Designing an antibody Fv against RutC

The target is the aminoacrylate peracid reductase RutC: MSTTPTADDNGITRYGVAGGTGQGGSHMPFARAVAADGWLHVSGQVPMENGEVVEGGIVTQSHKAIQQVLAILKEAGYGPEHVVRCGVWLDDARDFASFNKVFKEYFGENPPARACVQSSLVVDAKVEVDCIAYKRPHAAPANAG

The starting design is an antibody Fv with heavy and light variable domains: VH: EVQLVQSGAEVKKPGASVKVSCKASGYTFTDYDIYWVRQAPGQGLEWIGEIDPENGETNFNEKFKSRATLTVDTSTSTAYLELSSLRSEDTAVYYCARLPRLKYWGQGTLVTVSS VL: DIQMTQSPSSLSASVGDRVTITCKASQNVNNVLAWFQQKPGKAPKGLIYSTFLLQSGVPSRFSGSGSGTDFTLTISSLQPEDFATYYCQQRGEYSSTFGQGTKVEIK

In silico complex, binder last:
């Protein structure tokens, strides 16, 4: 109830804002997600639990990262069918096929646009995933005439 | 509109084999894996294995790996489970379902193994 | 092998009741955890996939939660059509395992 964010004066809603509303006073310089005009931008998710990267290989970590993205979508009223774009960072390019198998479980019916690149991550994780989602907002008339 | 329709009930003797079919319609057959489970009378669900219809790759429950064969015929959009060396404990309803979300299930095929 | 244990094995409830069914894994489940409904003589019906995601067409009174080893299916207001047996399922790289089932009966 009190944790449900509302739009600011610019029509922007922020979920899980670090150093403000959201996660228990954490002072990170980004939100978990930001919404405007039917668009939702979800911050990159690394496969973490209780402040630590989860143990396991690319399959375990891909499930965790994607599920973290989807949990944020659900909080904001979105689902996997609303995702239009994903960004994917793999620590090891050889994990591409295994990652794709996991990704297909969540997005195979409604595949988003995707960039997938090899890159070291800022934590010791095998994968990071972000997304952009869209739901058509209800149009409101400019006046009630 | 997505449908999985299975072959009819079978009665088999111990030591025989059975082949259950699962015909898919309403979607592109090669886009989704087919998942197989069984349910013995009064019991829960037990995973048998799954097959990717695009390339024929399979993954099996170790319990069945030596006796189960999964195949597909893409020209008829049909998946098959063959279970050999049947025993009375293989008596069950056998189901196919579509991965990844297992939203769509076949109606089940009762296989009875009795001497 | 990952074993999935449901609690309770059966329960009696009235229309309108809040029902909670739990599923405990023998080790951390790091893959998809799903919930299914099955009525006698029928195939299972998917309700929840990936712990908390509702299958399309499933009423919003069904919800899932949990992580690690402990998972919960909740029916917020039981309806006559909800009397059935419910199964949890984990799917991992090497195995797919179901719980033993929870029968929800009319009181």
């Amino acid at each position: 109830m009190s944790t449900t964010p509302t739009a600011d004066d610019n029509g922007i809603t922020r979920y899980g804002v670090a150093g403000g509303t959201g996660q228990g006073g954490s002072h990170m310089p980004f939100a978990r997600a930001v919404a405007a005009d039917g668009w939702l931008h979800v911050s990159g998710q690394v496969p973490m639990e209780n402040g630590e990267v989860v143990e396991g290989g690319i399959v375990t970590q891909s499930h965790k990262a994607i599920q973290q993205v989807l949990a944020i979508l659900k909080e904001a009223g979105y689902g996997p069918e609303h995702v239009v774009r994903c960004g994917v960072w793999l620590d090891d390019a050889r994990d591409f096929a295994s990652f794709n198998k996991v990704f297909k479980e969540y997005f195979g019916e409604n595949p988003p646009a995707r960039a997938c690149v090899q890159s070291s991550l800022v934590v010791d994780a095998k994968v990071e995933v972000d997304c952009i989602a869209y739901k058509r907002p209800h149009a409101a008339p400019a006046n009630a005439g | 509109e997505v449908q999985l329709v299975q072959s009819g009930a079978e009665v088999k003797k111990p030591g025989a084999s059975v082949k259950v079919s699962c015909k898919a319609s309403g979607y592109t057959f090669t886009d989704y894996d087919i998942y197989w489970v069984r349910q013995a009378p009064g019991q829960g669900l037990e995973w048998i294995g799954e097959i990717d219809p695009e390339n024929g790759e399979t993954n099996f429950n170790e319990k069945f790996k030596s006796r189960a064969t999964l195949t597909v015929d893409t020209s008829t959009s049909t998946a098959y489970l063959e279970l050999s060396s049947l025993r009375s404990e293989d008596t069950a309803v056998y189901y196919c379902a579509r991965l990844p979300r297992l939203k769509y299930w076949g109606q089940g095929t009762l296989v009875t193994v009795s001497s | 092998d990952i074993q999935m244990t449901q609690s309770p094995s059966s329960l009696s409830a009235s229309v309108g009741d809040r029902v909670t069914i739990t599923c405990k894994a023998s080790q951390n489940v790091n893959n998809v955890l799903a919930w299914f409904q099955q009525k006698p003589g029928k195939a299972p019906k998917g309700l929840i996939y990936s712990t908390f995601l509702l299958q399309s067409g499933v009423p919003s009174r069904f919800s899932g939660s949990g992580s690690g080893t402990d998972f919960t299916l909740t029916i917020s207001s039981l309806q006559p059509e909800d009397f059935a047996t419910y199964y949890c399922q984990q799917r991992g790289e090497y195995s797919s395992t179901f719980g033993q089932g929870t029968k929800v009966e009319i009181k």

The site is mostly helical. Target V59, T60, H63, Q67, L70 and K74 form one stretch, and target K101, K104, E105 and Y106 form another, with P80 and the loop residue E109 also taking part. Residues are numbered sequentially along each chain, not by an antibody scheme, and the binder's are marked heavy or light. All structures and binding changes described here are computed predictions, not experimental observations.

In the starting design, heavy P100 rests against target E105, and heavy R101 forms a salt bridge with target E109. Light R91 pairs with target E105, while light F52 and L53 lie against target L70. Each mutant is made from, and compared with, the best design so far, called the current lead.

1. What does heavy D31T do in CDR-H1? The mutant ranks about level with the starting design. The aspartate only grazes target K104, and the threonine does the same. Elsewhere, light F52 picks up a contact with target Q67. Removing the negative charge makes no clear difference, which suggests that it contributes little despite the nearby lysine. The substitution is not kept.

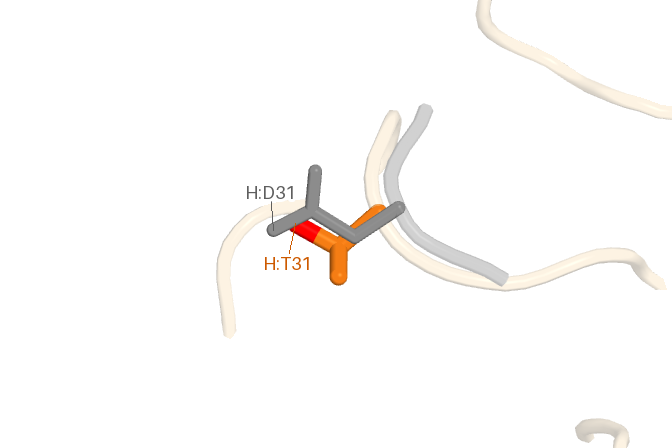
Heavy D31T, with the old side chain in gray and the new one in orange; target residues, blue in these close-ups, are too distant to be drawn here. Here and below, any dashes link polar atoms that lie close in one sampled model; the text counts only contacts that most of the models share.

2. What if the acid is lengthened instead, with heavy D31E? Predicted binding is essentially unchanged. Heavy E31 forms a hydrogen bond to target K104, but through its own main chain, and the longer side chain makes no salt bridge. The extra reach appears to go unused, so the starting design remains the current lead.

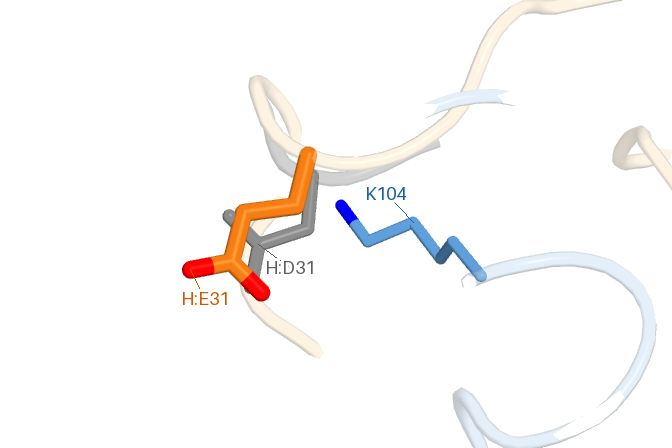
Heavy D31E beside target K104, with the old binder laid onto the new pose.

3. How does light R91K, in CDR-L3, compare? It is predicted to strengthen binding. The arginine forms a salt bridge with target E105, whereas the lysine has no lasting contact with the target. Meanwhile light N30, in CDR-L1, comes to lie against target H63 and makes a main-chain hydrogen bond to target Q67. One possible reading is that giving up the bulky guanidinium group lets the light chain settle better along that helix, which more than repays the lost ion pair. This mutant becomes the current lead.

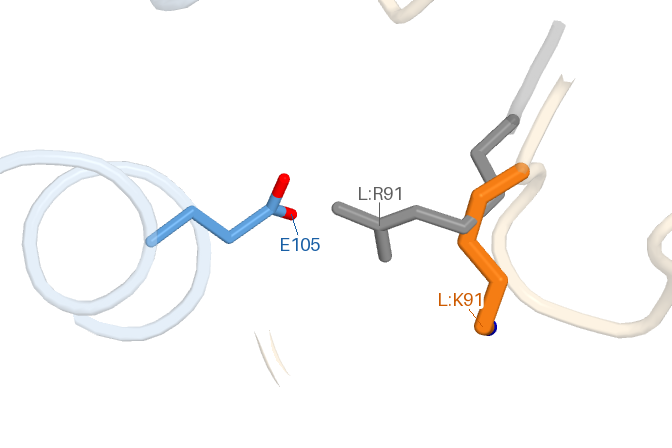
Light R91K, shown with target E105.

4. What follows from heavy Y104L in CDR-H3? The mutant outperforms the current lead in silico. The tyrosine only brushes target E109, and the leucine has no persistent target contact, so the effect is probably indirect. Heavy K103 takes over from heavy R98 as a salt-bridge partner of target E109. Light S50 gains a hydrogen bond and packing with target Y106, while light N30 loses its contact with target H63. The smaller side chain may allow CDR-H3 and its neighbors to sit more comfortably. Heavy Y104L is carried forward alongside light R91K.

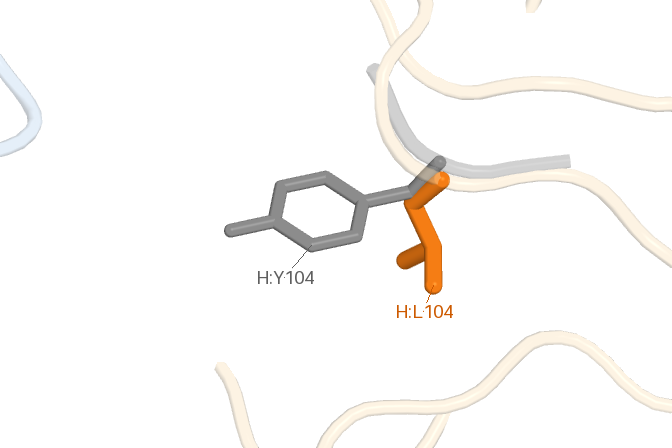
Heavy Y104L, with the old binder laid onto the new pose and no target residue near enough to draw.

5. How does CDR-H3 respond to heavy P100G? The substitution is expected to reduce affinity. The proline ring sits against target E105, which glycine hardly reaches. Heavy Y32 also loses its packing on target K104, and heavy D31 trades its main-chain hydrogen bond to that lysine for a salt bridge. Heavy R98 pairs with target E109 again, but these new ion pairs do not make up the difference. Proline probably supplies both a contact surface and a stiff loop, and glycine offers neither. The proline stays.

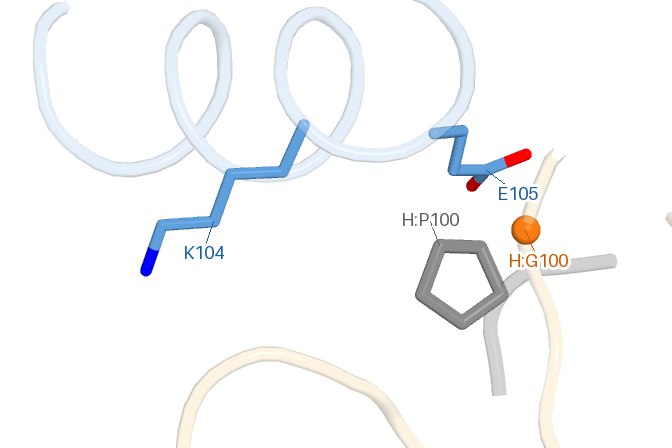
Heavy P100G, shown with target K104 and E105.

6. Light E93, in CDR-L3, lies against target V59, so what is the effect of light E93V? The mutant ranks far lower, and the calculation no longer places the binder on the target with confidence. Putting one valine against another seems chemically reasonable, and the contacts do not explain the result. The short, branched side chain might lack the glutamate's reach or distort the loop. The current lead is unchanged.

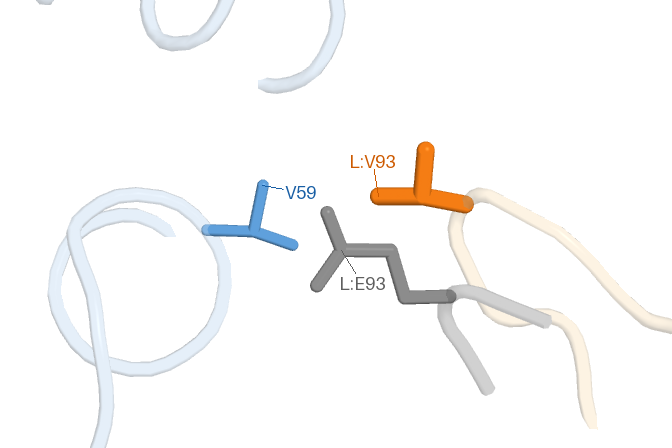
Light E93V, shown with target V59.

7. What happens in CDR-H2 with heavy D52A? The calculation disfavors it. The aspartate forms a salt bridge with target K101, and the alanine holds no steady contact. The losses spread: heavy D33 also lets go of target K101, heavy Y32 leaves target K104, and heavy K103 parts from target E109. Light N30 regains its contact with target H63, but the aspartate seems to anchor the heavy chain in a way this cannot replace. The substitution is dropped.

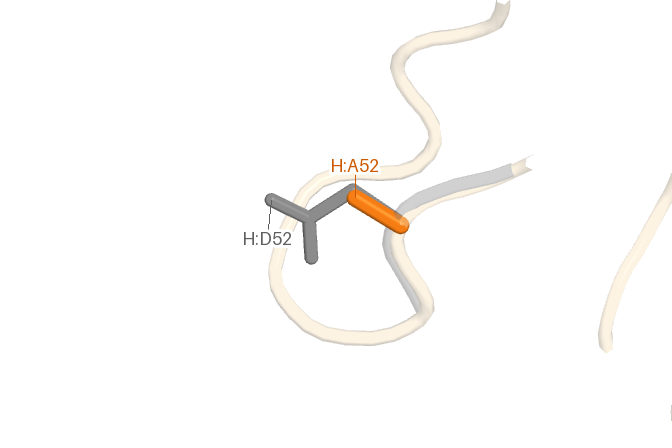
Heavy D52A, with the old binder laid onto the new pose and no target residue within drawing range.

8. And what of heavy D33N, in CDR-H1? It is predicted to weaken binding. The aspartate pairs with target K101, while the asparagine makes no stable contact. Asparagine has nearly the same size and shape, and no other contact changes, so the missing charge is the likely cause. Together with the previous mutant, this suggests that target K101 is best met by acids at both heavy 33 and heavy 52. The aspartate is retained.

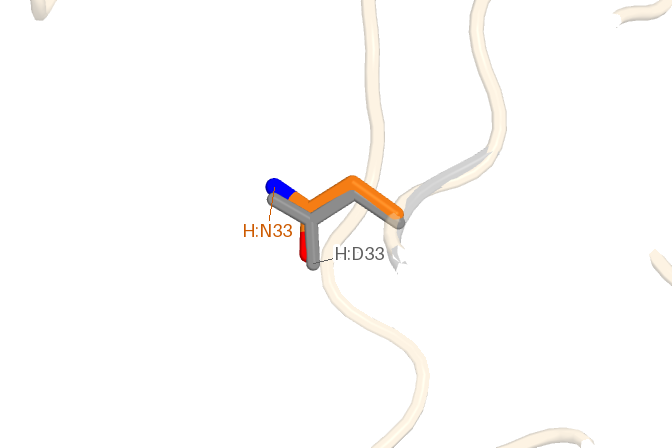
Heavy D33N, with the old binder laid onto the new pose; no target residue lies close enough to appear.

9. How does light F52D fare in CDR-L2? It is expected to enhance affinity. The phenylalanine lies across target Q67, L70 and A71 and makes a main-chain hydrogen bond to target K74. The aspartate gives up those contacts and forms a salt bridge with K74. In CDR-H3, heavy P100 gains packing on target K104, and heavy R101 on target E109. The gain could come from the new charge pair or from removing a ring that holds the binder in a less favorable position, and this mutant alone cannot separate the two. It becomes the current lead.

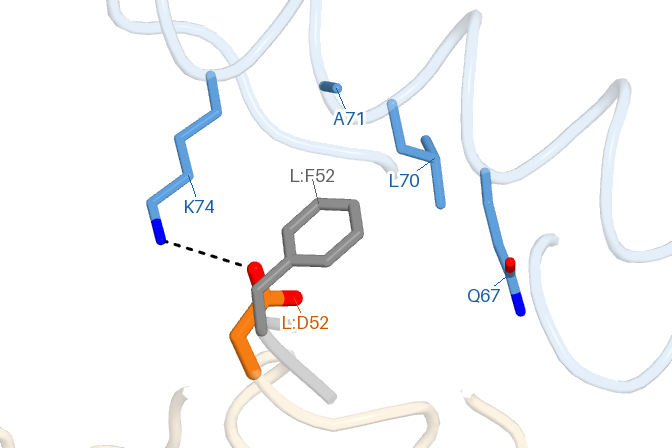
Light F52D, shown with target Q67, L70, A71 and K74.

10. Framework residue light Y49 rests on target E105, so what does light Y49R bring? It underperforms badly in silico. No reliable pose emerges, so there are no new contacts to interpret. Arginine could in principle pair with the glutamate, but a flexible, charged side chain may be a poor replacement for a flat ring that supports this part of the interface. The tyrosine is kept.

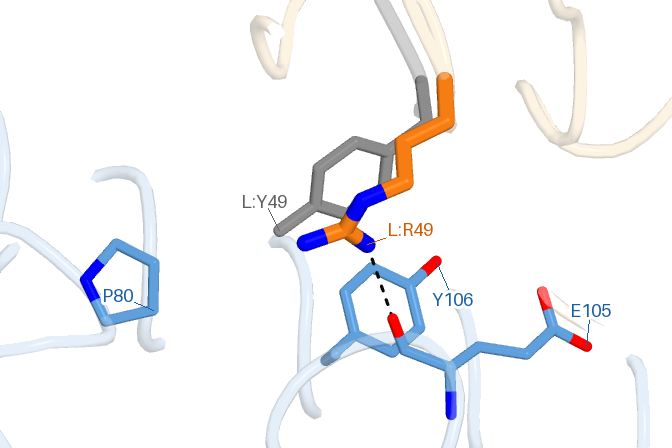
Light Y49R, shown with target P80, E105 and Y106.

11. What changes with light D52S? The calculation has no clear preference between this mutant and the current lead. The salt bridge to target K74 disappears, and the serine makes no regular contact in its place. This sheds light on mutant 9: if serine does about as well as aspartate, the earlier gain probably owes more to replacing the large ring with a small polar residue than to the charge. The current lead keeps its aspartate.

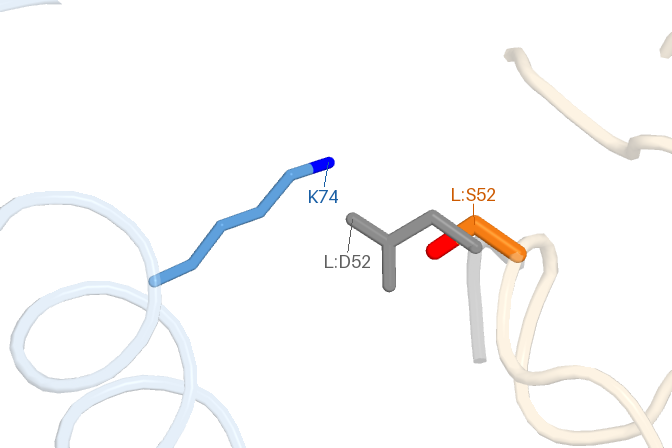
Light D52S, shown with target K74.

12. Back in CDR-H1, what is the outcome of heavy D31Q? Expected affinity stays about the same. Aspartate and glutamine both hydrogen-bond to target K104 through the main chain, which requires no particular side chain. Threonine, glutamate and glutamine are all neutral here, so the position appears tolerant of polar residues whether or not they are charged. The substitution is not adopted.

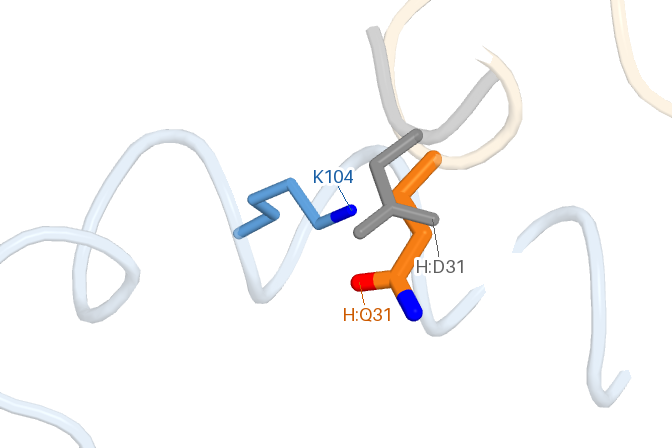
Heavy D31Q, shown with target K104.

13. How does an acid behave in the framework, with light Y49E? It is predicted to weaken binding greatly. Where the tyrosine lies against target E105, the glutamate brings a like charge close to it, and light D52 loses its salt bridge with target K74. Repulsion probably contributes. However, arginine is also strongly disfavored here, so the explanation that fits both mutants is the loss of the neutral aromatic side chain. The current lead stands.

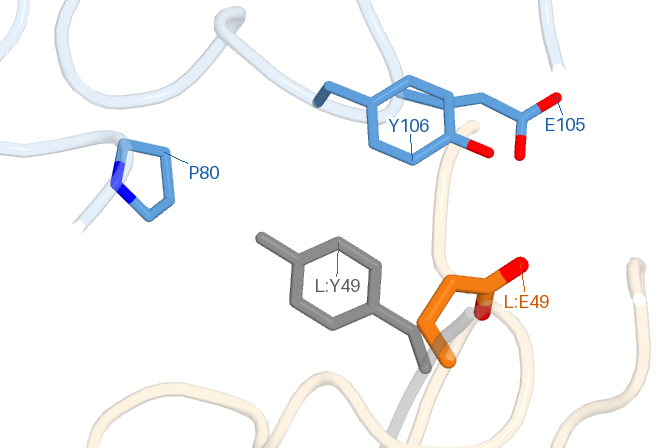
Light Y49E, shown with target P80, E105 and Y106.

14. What does light L53F do in CDR-L2? The calculation strongly disfavors it. The leucine fits against target L70 and Y106, whereas the phenylalanine touches L70 and K74, and the pose shifts. Heavy R101 loses its packing on target E105 and its hydrogen bond to that residue's backbone, and heavy Y32 leaves target K104 for a hydrogen bond to the backbone of target G108. Light Y49 now touches target P80, and light D52 gains a main-chain hydrogen bond to target K74. The ring seems too large for the leucine's place, displacing the binder at a cost that the new contacts do not cover. The leucine stays.

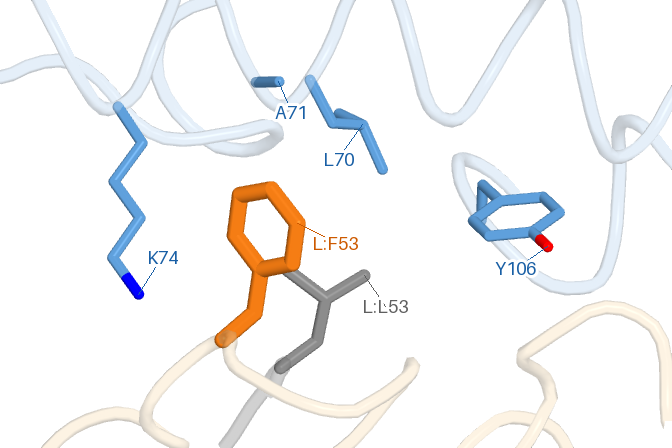
Light L53F, shown with target L70, A71, K74 and Y106.

The best design overall is mutant 9, which carries heavy Y104L and light F52D/R91K. It ranks far higher than the starting design, and its interface is predicted with confidence.

Its sequence is: VH: EVQLVQSGAEVKKPGASVKVSCKASGYTFTDYDIYWVRQAPGQGLEWIGEIDPENGETNFNEKFKSRATLTVDTSTSTAYLELSSLRSEDTAVYYCARLPRLKLWGQGTLVTVSS VL: DIQMTQSPSSLSASVGDRVTITCKASQNVNNVLAWFQQKPGKAPKGLIYSTDLLQSGVPSRFSGSGSGTDFTLTISSLQPEDFATYYCQQKGEYSSTFGQGTKVEIK

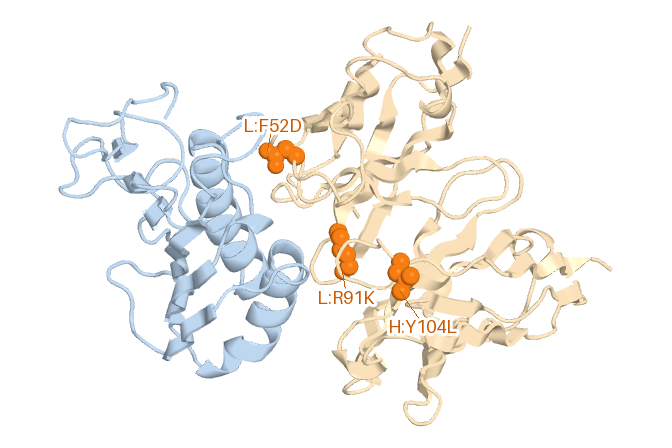
The whole final complex, with the target in pale blue, the binder in pale orange and the side chains that differ from the start as orange spheres.

What this target wants from a binder, according to the predictions, is a combination of charge pairing and closely fitted packing. They favor acids at heavy 33 and 52 for target K101, proline at heavy 100 against target K104 and E105, tyrosine at light 49 against target E105, and leucine at light 53 against target L70 and Y106. Glutamate is strongly preferred to valine at light 93, beside target V59. In the final model, heavy R101 and K103 pair with target E109, heavy Y32 lies on target K104, and light S50 hydrogen-bonds to target Q67 and Y106, although none of these binder residues is varied.

The predictions also favor less bulk at certain positions: leucine at heavy 104, lysine at light 91, and a small polar residue at light 52. Heavy 31 accepts every polar residue tried. They advise against removing the acids that face target K101, putting glycine at heavy 100, placing either charge at light 49, or enlarging light 53 to phenylalanine. Salt bridges are not equally valuable here: those to target K101 appear to matter, while those from light 91 to target E105 and from light 52 to target K74 can be given up without a predicted loss of affinity.